# Reading the surface of an archaeal DsrH like protein

A tyrosine sits in the last strand of our target, a DsrH like protein from Archaea, flanked by an arginine, an isoleucine and a phenylalanine. That strand, two helical stretches and nearby loops form the site for an 88-residue minibinder.

The target, possibly one domain of the protein: MNGGELLDDSENTTRDVFLLTKPPKSDRAKICLRLAALSKNAILYLAGDGVYNLLGDAIEALPSARIFACKEDLEARGVQPGRIAETHCDFYDILVEEMMLDGNRIYTF

The starting binder: GKEEELYIDDDELTPETFDKFDKYNNSFELNGELKDISEFTKEDREKLKEILKSGDYSKVDNLFDVEKDSSGKIKLSGLSYEAYLLKQ

Co-folded model of the target and the binder:
């Protein structure tokens, strides 16, 4: 299994898992999105107030990152994911499973 | 530097420059103990899920503070450096 996001080389397979929980005007959100944009294999998880980042332009500048958003948090805040984010009701289960994949790096903001 | 502060211009912030400061980004504090995800049991995974589902993200934030100084530079400080020292 040697492909882009599904590389099986445990020594060199690096997926950067970004959990973003802070709103778009926070410094942590700015740092998170900057790092995600520069990461070769970024996966971005939006939770809590982090889902508000879907309303800003900065998240649209992520060239190749997959974006997941917590469905409950979106609904609680009245935020629509649009086409840019996948939504899941099992968001945190999916997130933790992604964090546990060998070789992944985890960035929580 | 080696102190608890790192100043980064927005244009200089990369995963590599960030990683030099935050060596514990794969670790979480569970029950008062910092534990790397490679050592997680099934119980540890479920505990992390429960913390995340609770919405109390302060318990899973990376082990450092991020803020801007008066000049607008990003300042990284706090727990990541301290956690590194405790490991030695």

Nothing here is measured in a lab: the structures are computed, and each effect is judged from the predicted interface. At each step, a script mutates the running best, which is replaced only when a variant comes out ahead. All mutations are in the binder.

## 1. What does an aromatic ring do at position 53?

K53F replaces a lysine in the binder's second helix that lies against target Tyr92 and forms a salt bridge with Asp93. The variant comes out level in the prediction, so the starting design stays. Phenylalanine keeps the Tyr92 contact without the bridge, suggesting that this charge pair is dispensable.

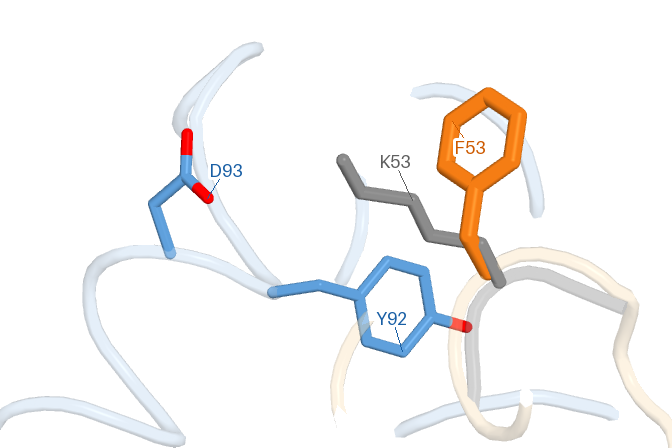
K53F beside target Tyr92 and Asp93, with the old side chain gray, the new one orange and target residues blue. The close-ups each come from a single predicted structure, whose polar contacts are dashed; the discussion ignores those that don't recur across predictions.

## 2. What happens when a loop gains arginine and two greasy side chains change shape?

N25R, I37L and V66I arrive together. Asn25 only grazes target Ile106 and Tyr107, Ile37 rests on Met100 and Ile106, and Val66 meets Asp27, Arg28 and Ile31.

The prediction is again a draw, and none is kept. Arg25 lies along target residues 105 to 107, Leu37 trades Ile106 for Met99, and Ile66 trades Asp27 for Phe109. Contacts seem to be redistributed with little net benefit.

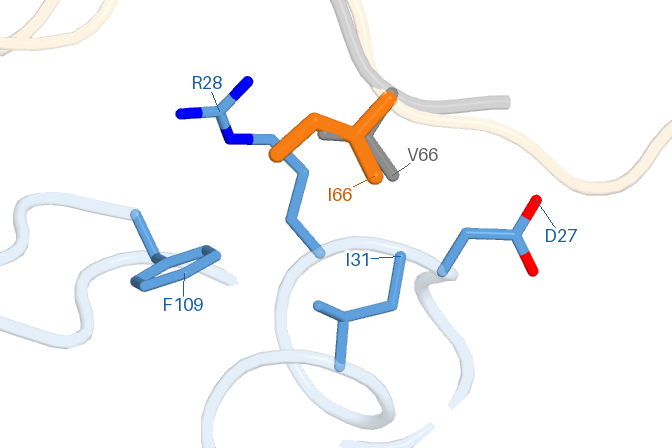
V66I with target Asp27, Arg28, Ile31 and Phe109.

## 3. How much does one carbon matter at position 37?

I37V shortens the loop isoleucine that touches target Met100 and Ile106. This comes out ahead in the prediction and becomes the running best.

Valine keeps both partners. Meanwhile, binder Asn25 gains a hydrogen bond to the backbone of Ile106, Asn26 settles against that residue, and Pro15 reaches target Ser39. The smaller side chain may let the binder sit more snugly against the strand.

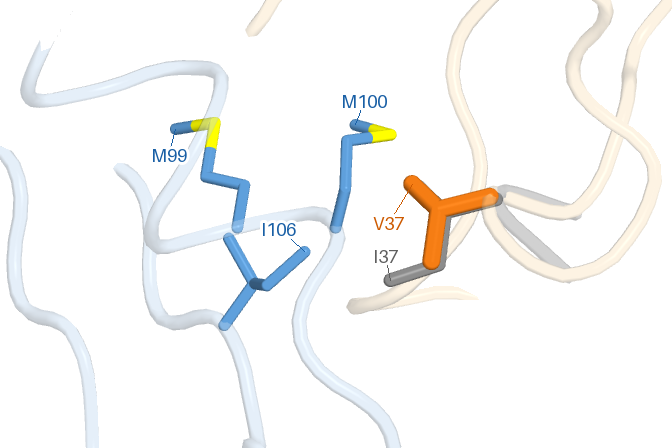
I37V with target Met99, Met100 and Ile106.

## 4. What do phenylalanine at 25 and asparagine at 53 bring?

N25F replaces the asparagine now bonded to the target's Ile106 backbone, while K53N shortens the lysine beside Tyr92 and Asp93. The pair falls behind in the prediction and is dropped.

Phe25 touches Tyr107 but cannot make the hydrogen bond, and Asn53 keeps only Tyr92. Binder Asn26 also loses its bond to the target's Asn104 backbone. Looser contact along the strand is a possible cause, though neither mutation is isolated.

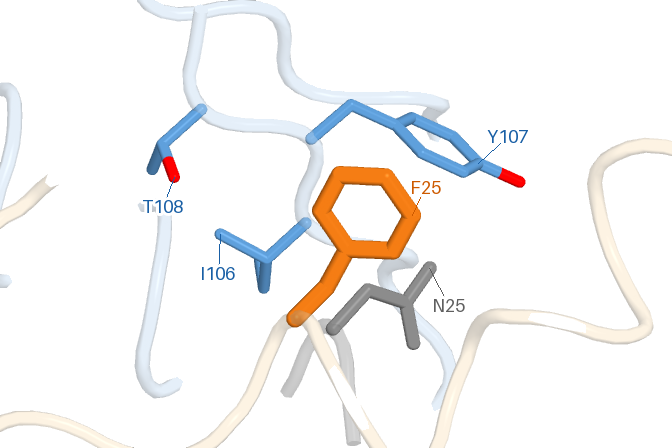
N25F with target Ile106, Tyr107 and Thr108.

## 5. Does a shift toward positive charge matter?

This step combines D19N, R45K and S54K. Asp19 pairs with target Arg105 and hydrogen-bonds to Tyr107, Arg45 lies on Met100, and Ser54 has no lasting partner. The trio finishes level in the prediction, leaving the running best unchanged.

Asn19 gives up the salt bridge but keeps the Tyr107 bond. Lys45 touches Val96 and Met100 and pairs with Glu97, while Lys54 finds no partner. These look like conservative swaps, although gains and losses could cancel.

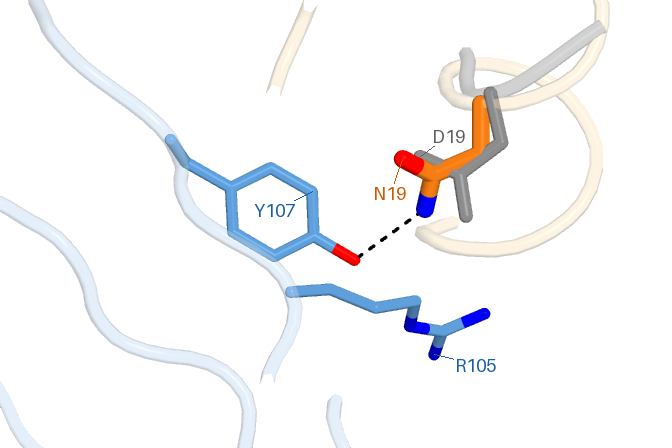
D19N with target Arg105 and Tyr107.

## 6. What follows from taking a ring from 18 and adding one at 26?

F18M changes a binder phenylalanine nestled among target Leu35, Tyr107 and Phe109. N26W replaces the asparagine bonded to the backbones of Asn104 and Ile106. In the prediction, the variant comes out behind and is discarded.

Met18 reaches the target's own Phe18 but loses Phe109. Trp26 touches Ile106 without the hydrogen bonds, and binder Asp19 lets go of Tyr107. Losing either the aromatic fit or the polar anchoring could account for the result.

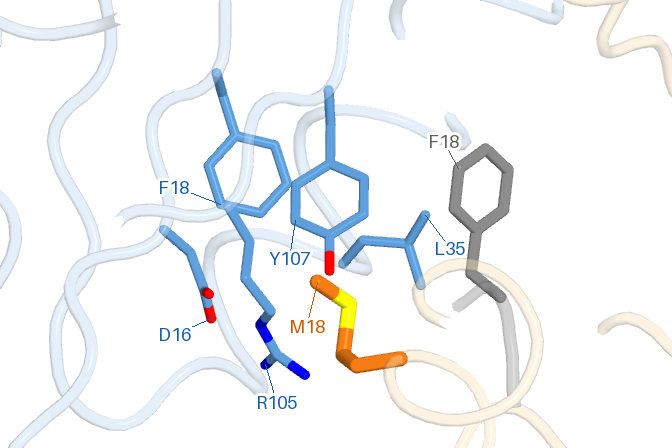
F18M with target Asp16, Phe18, Leu35, Arg105 and Tyr107, the old binder overlaid on the new pose.

## 7. How does tyrosine compare with arginine at 45?

R45Y alters the second-helix arginine resting on target Met100. The prediction puts it behind, so arginine stays.

Tyr45 touches both Val96 and Met100, but binder Val37 and Phe40 lose Met100, and Leu48 loses Val96. The rigid ring appears to displace its neighbours from the surface they share.

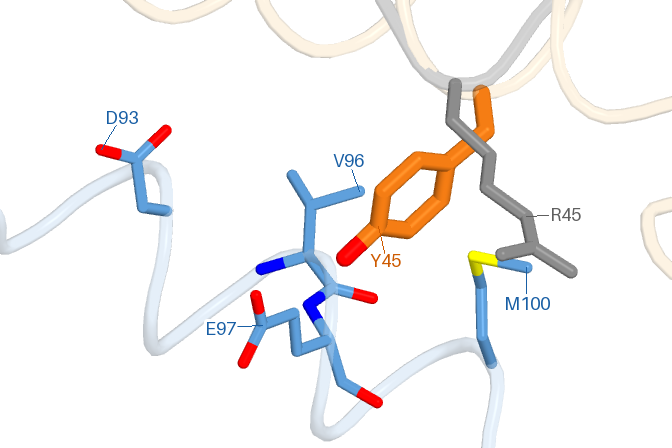
R45Y with target Asp93, Val96, Glu97 and Met100.

## 8. What if two positive charges and a valine are exchanged?

The mutations are R45Q, K49I and V66Q. Arg45 contacts target Met100, Lys49 lies across Val96 and pairs with Asp93, and Val66 now touches Arg28 and Ile31. Together they land behind in the prediction and are not kept.

Gln45 retains Met100, Ile49 stays in contact without a salt bridge, and Gln66 moves to Phe109. Removing positive charge beside an acidic helix could hurt, as could putting a polar group in valine's greasy spot.

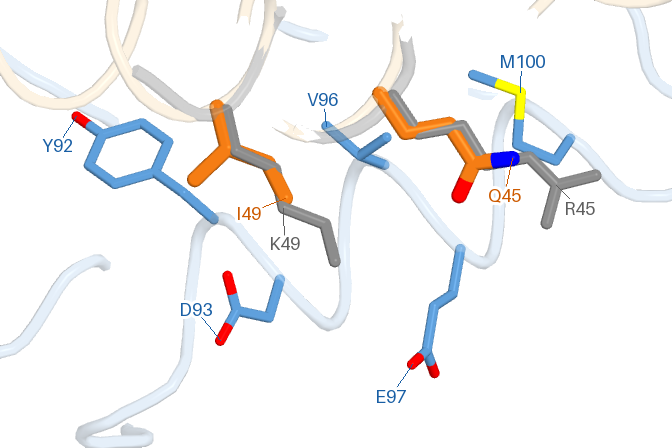
K49I and R45Q with target Tyr92, Asp93, Val96, Glu97 and Met100.

## 9. Can lysine do the job of Tyr57?

Y57K replaces a loop tyrosine that sits against target Thr21, Ala47 and Gly48, hydrogen-bonding to the Gly48 backbone and to Tyr92. Lysine trails in the prediction and is set aside.

Only the Thr21 contact survives. A thin, charged chain probably cannot cover this patch as a flat ring does.

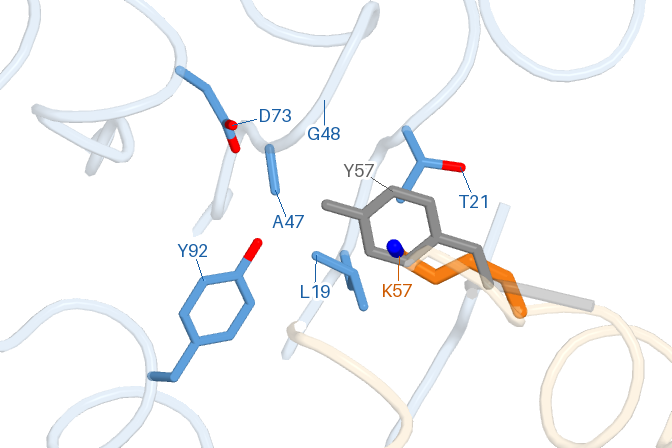
Y57K with target Leu19, Thr21, Ala47, Gly48, Asp73 and Tyr92.

## 10. How does a more hydrophobic second helix fare?

R45L changes the residue on target Met100, L52Y the leucine against Tyr92, and K53M the lysine beside Tyr92 and Asp93. This variant comes out far behind in the prediction and is dropped.

Leu45 adds Val96, Tyr52 reaches target Leu19 and Leu95, and Met53 keeps only Tyr92. Yet binder Asn25, Phe28 and Val37 all lose Ile106. Extra bulk at 52 may lever the binder off the strand, but the mutations cannot be separated.

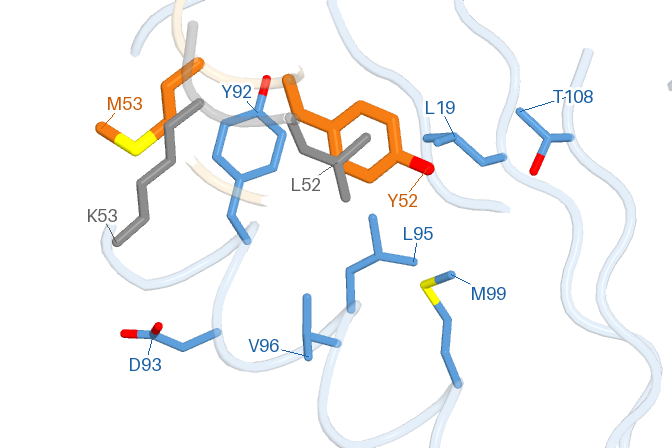
L52Y and K53M with target Leu19, Tyr92, Asp93, Leu95, Val96, Met99 and Thr108.

## 11. What is the hydroxyl of Tyr57 worth?

Y57F removes the group that bonds to target Gly48 and Tyr92. With it come N25R, at the asparagine bonded to Ile106, and V66I, at the valine touching Arg28 and Ile31. The prediction shows a tie, and the running best stands.

Phe57 covers Thr21, Ala47, Gly48 and Tyr92 without hydrogen bonds. Arg25 touches Tyr107 and the similarly charged Arg105, and Ile66 meets Ile31 and Phe109. Read alongside step 9, this suggests that the ring matters more than its hydroxyl.

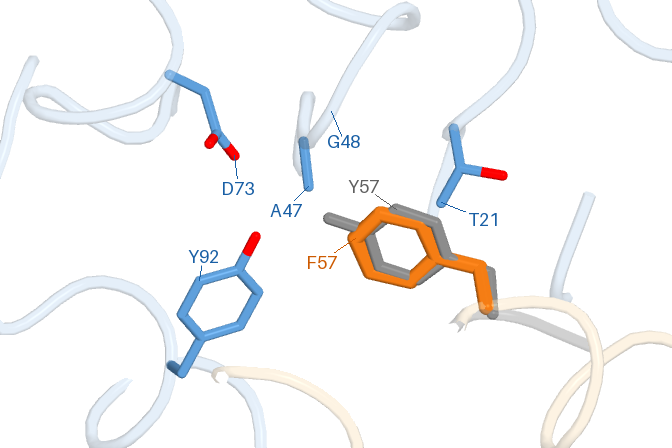
Y57F with target Thr21, Ala47, Gly48, Asp73 and Tyr92.

## 12. What do methionine at 45, tyrosine at 48 and asparagine at 68 change?

R45M and L48Y alter the residues on target Met100 and Val96, respectively. K68N shortens a lysine that touches Asp27 and shares a backbone hydrogen bond with it. The set ends up behind in the prediction and goes no further.

Met45 spreads over Val96, Met99 and Met100, Tyr48 shifts to Met99, and Asn68 hardly reaches Asp27. Binder Asn25 loses its bond to Ile106, and Asn26 its bond to Asn104. Crowding near the helix may again disturb the strand contacts.

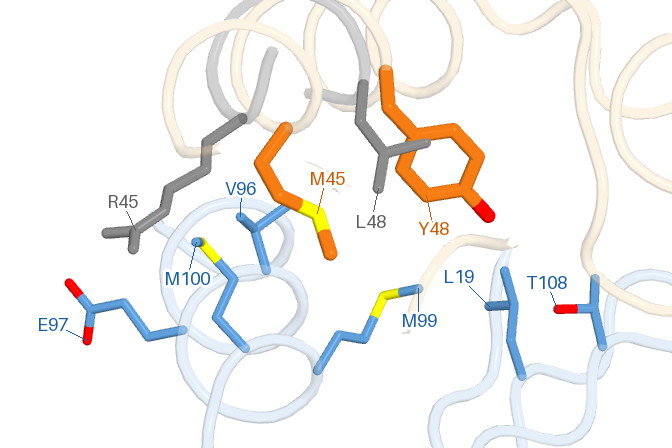
R45M and L48Y with target Leu19, Val96, Glu97, Met99, Met100 and Thr108.

## 13. What about leucine at 15 and arginine at 68?

P15L replaces a first-helix proline touching target Leu38 and Ser39, and K68R changes the lysine against Asp27. The pair moves ahead in the prediction, and both mutations join the running best.

Leu15 reaches target Phe18, Leu35, Ser39 and Tyr107. Arg68 preserves the Asp27 contacts, though it lies near the positive Arg34, which now pairs with binder Asp10. Fuller hydrophobic packing by leucine is an attractive explanation, but neither mutation is tested alone.

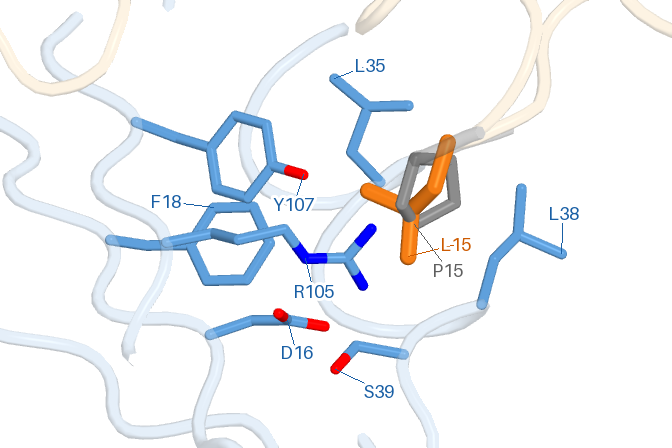
P15L with target Asp16, Phe18, Leu35, Leu38, Ser39, Arg105 and Tyr107.

## 14. What does a longer side chain find from position 22?

D22R replaces a first-helix aspartate that has no consistent contact with the target. It comes out even in the prediction and is not adopted.

Arg22 lies against target Tyr107 and hydrogen-bonds to the Ile106 backbone, while binder Leu13 loses Ile31. The gain and loss may offset each other.

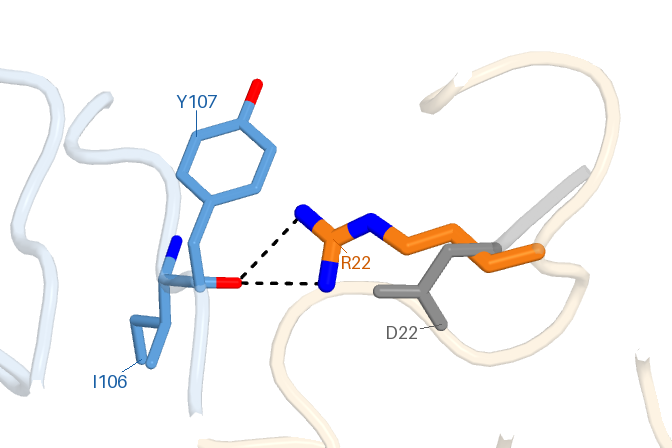
D22R with target Ile106 and Tyr107.

## 15. How does the same arginine behave in company?

D22R returns with D19N and I74L. Asp22 has no regular partner, Asp19 engages target Arg105 and Tyr107, and Ile74 touches Ile31. The prediction places this combination ahead, and all three are carried forward.

Asn19 keeps the Tyr107 hydrogen bond without the salt bridge, Arg22 contacts Ile106 and Tyr107 as before, and Leu74 stays on Ile31. Binder Asp11 and Leu13 gain backbone hydrogen bonds to target Arg34, though Asp10 loses its salt bridge there. Since D19N and D22R each appear in earlier ties, the benefit may come from the combination or from I74L.

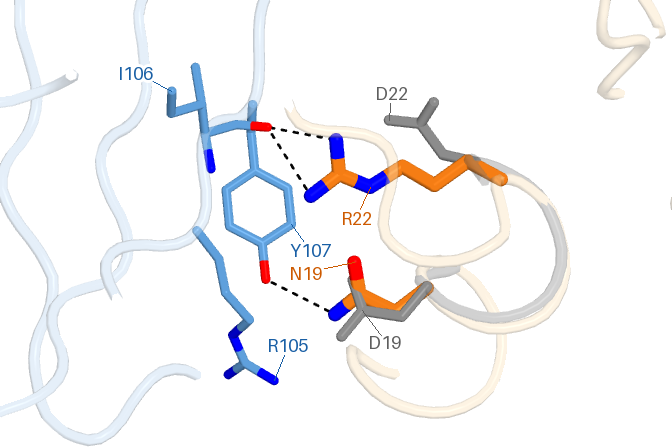
D19N and D22R with target Arg105, Ile106 and Tyr107.

## 16. Does a residue on the fringe make a difference?

E67Y changes a strand glutamate that just brushes target Asp27. Tyrosine comes out behind in the prediction, so glutamate remains.

Tyr67 makes no lasting contact. Elsewhere, binder Asp11 and Leu13 lose their bonds to target Arg34, and Arg22 slips off Tyr107. The local contacts do not explain these distant changes.

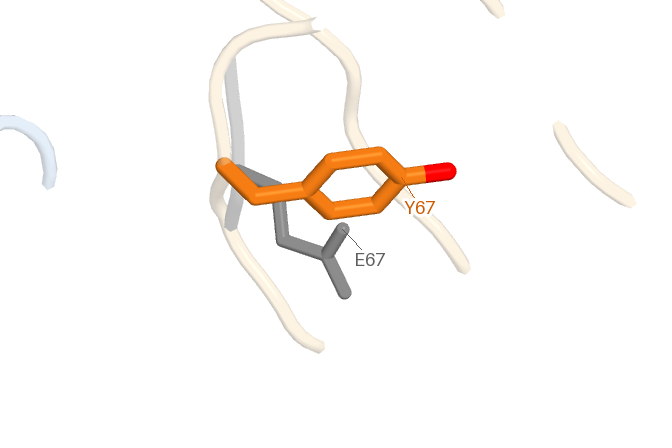
E67Y, with no target residue near enough to draw.

## 17. How do larger side chains sit near Ile31 and Leu35?

L13Y, L15M and L76Y replace three leucines. Leu13 touches target Ile31 and Leu35 and bonds through its backbone to Arg34. Leu15 meets Leu35, Leu38, Ser39 and Tyr107, and Leu76 skims Ile31. The variant drops far behind in the prediction and is discarded.

Tyr13 retains only Ile31, Met15 keeps Leu35 and Tyr107, and Tyr76 finds no partner. Binder Phe64 also loses its packing against target Arg28 and Phe109. Leucine's compact shape may suit this region, though no single mutation can be blamed.

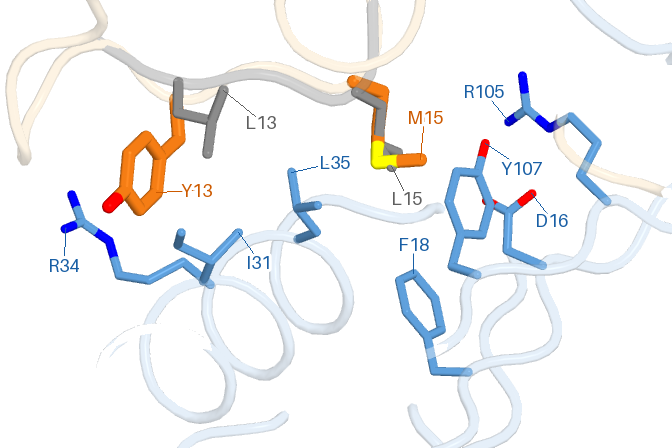
L15M and L13Y with target Asp16, Phe18, Ile31, Arg34, Leu35, Arg105 and Tyr107.

## 18. What happens with rings at 45 and 76, and valine at 57?

R45W, Y57V and L76Y change the arginine on target Met100, the tyrosine over Thr21, Ala47 and Gly48, and the leucine skimming Ile31. The prediction leaves them far behind, and none is kept.

Trp45 covers Val96, Met99 and Met100, but binder Val37 and Phe40 lose Met100, echoing step 7. Val57 holds only Thr21, as lysine does in step 9, and Tyr76 remains peripheral. Crowding at 45 and the missing ring at 57 probably both contribute.

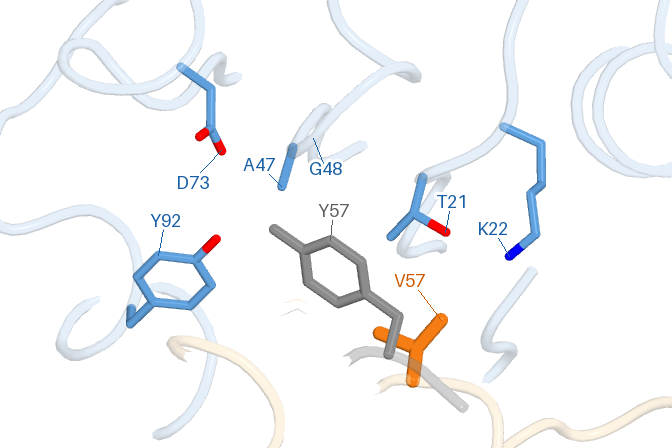
Y57V with target Thr21, Lys22, Ala47, Gly48, Asp73 and Tyr92.

## What does this target want from a binder?

The best design overall comes from step 15 and carries P15L, D19N, D22R, I37V, K68R and I74L. It comes out far ahead of the start, with a confidently predicted interface, although whether it really binds is unknown.

The final binder: GKEEELYIDDDELTLETFNKFRKYNNSFELNGELKDVSEFTKEDREKLKEILKSGDYSKVDNLFDVERDSSGKLKLSGLSYEAYLLKQ

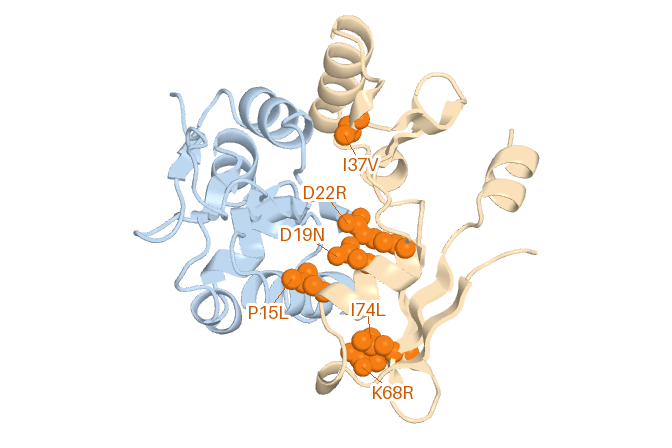
The final complex, with the target pale blue, the binder pale orange and side chains that differ from the start as orange spheres.

Around target Ile31, Leu35, Tyr107 and Phe109, the predictions favor close hydrophobic packing from binder Leu13, Leu15, Phe18, Val66 and Leu74. Along the target's last strand, they favor hydrogen-bonding side chains: Asn19 for Tyr107, with Arg22 and Asn26 for the exposed backbone. Several of these preferences rest on grouped mutations and remain tentative.

Single mutations give firmer predicted guidance. Beside target Met100, valine is preferred to isoleucine at binder position 37, and arginine to tyrosine at 45, where lysine also seems acceptable. Position 57 appears to need an aromatic ring over target Thr21, Ala47 and Gly48. The best design also keeps long, positive side chains at 49 and 68, facing target Asp93 and Asp27, while the charge at 53 looks optional.

The predictions argue against rings at 45, against tyrosine at 67 and, less certainly, against added bulk at 13, 48, 52 and 76. Above all, they disfavor a side chain that gains contacts for itself while its neighbours lose theirs.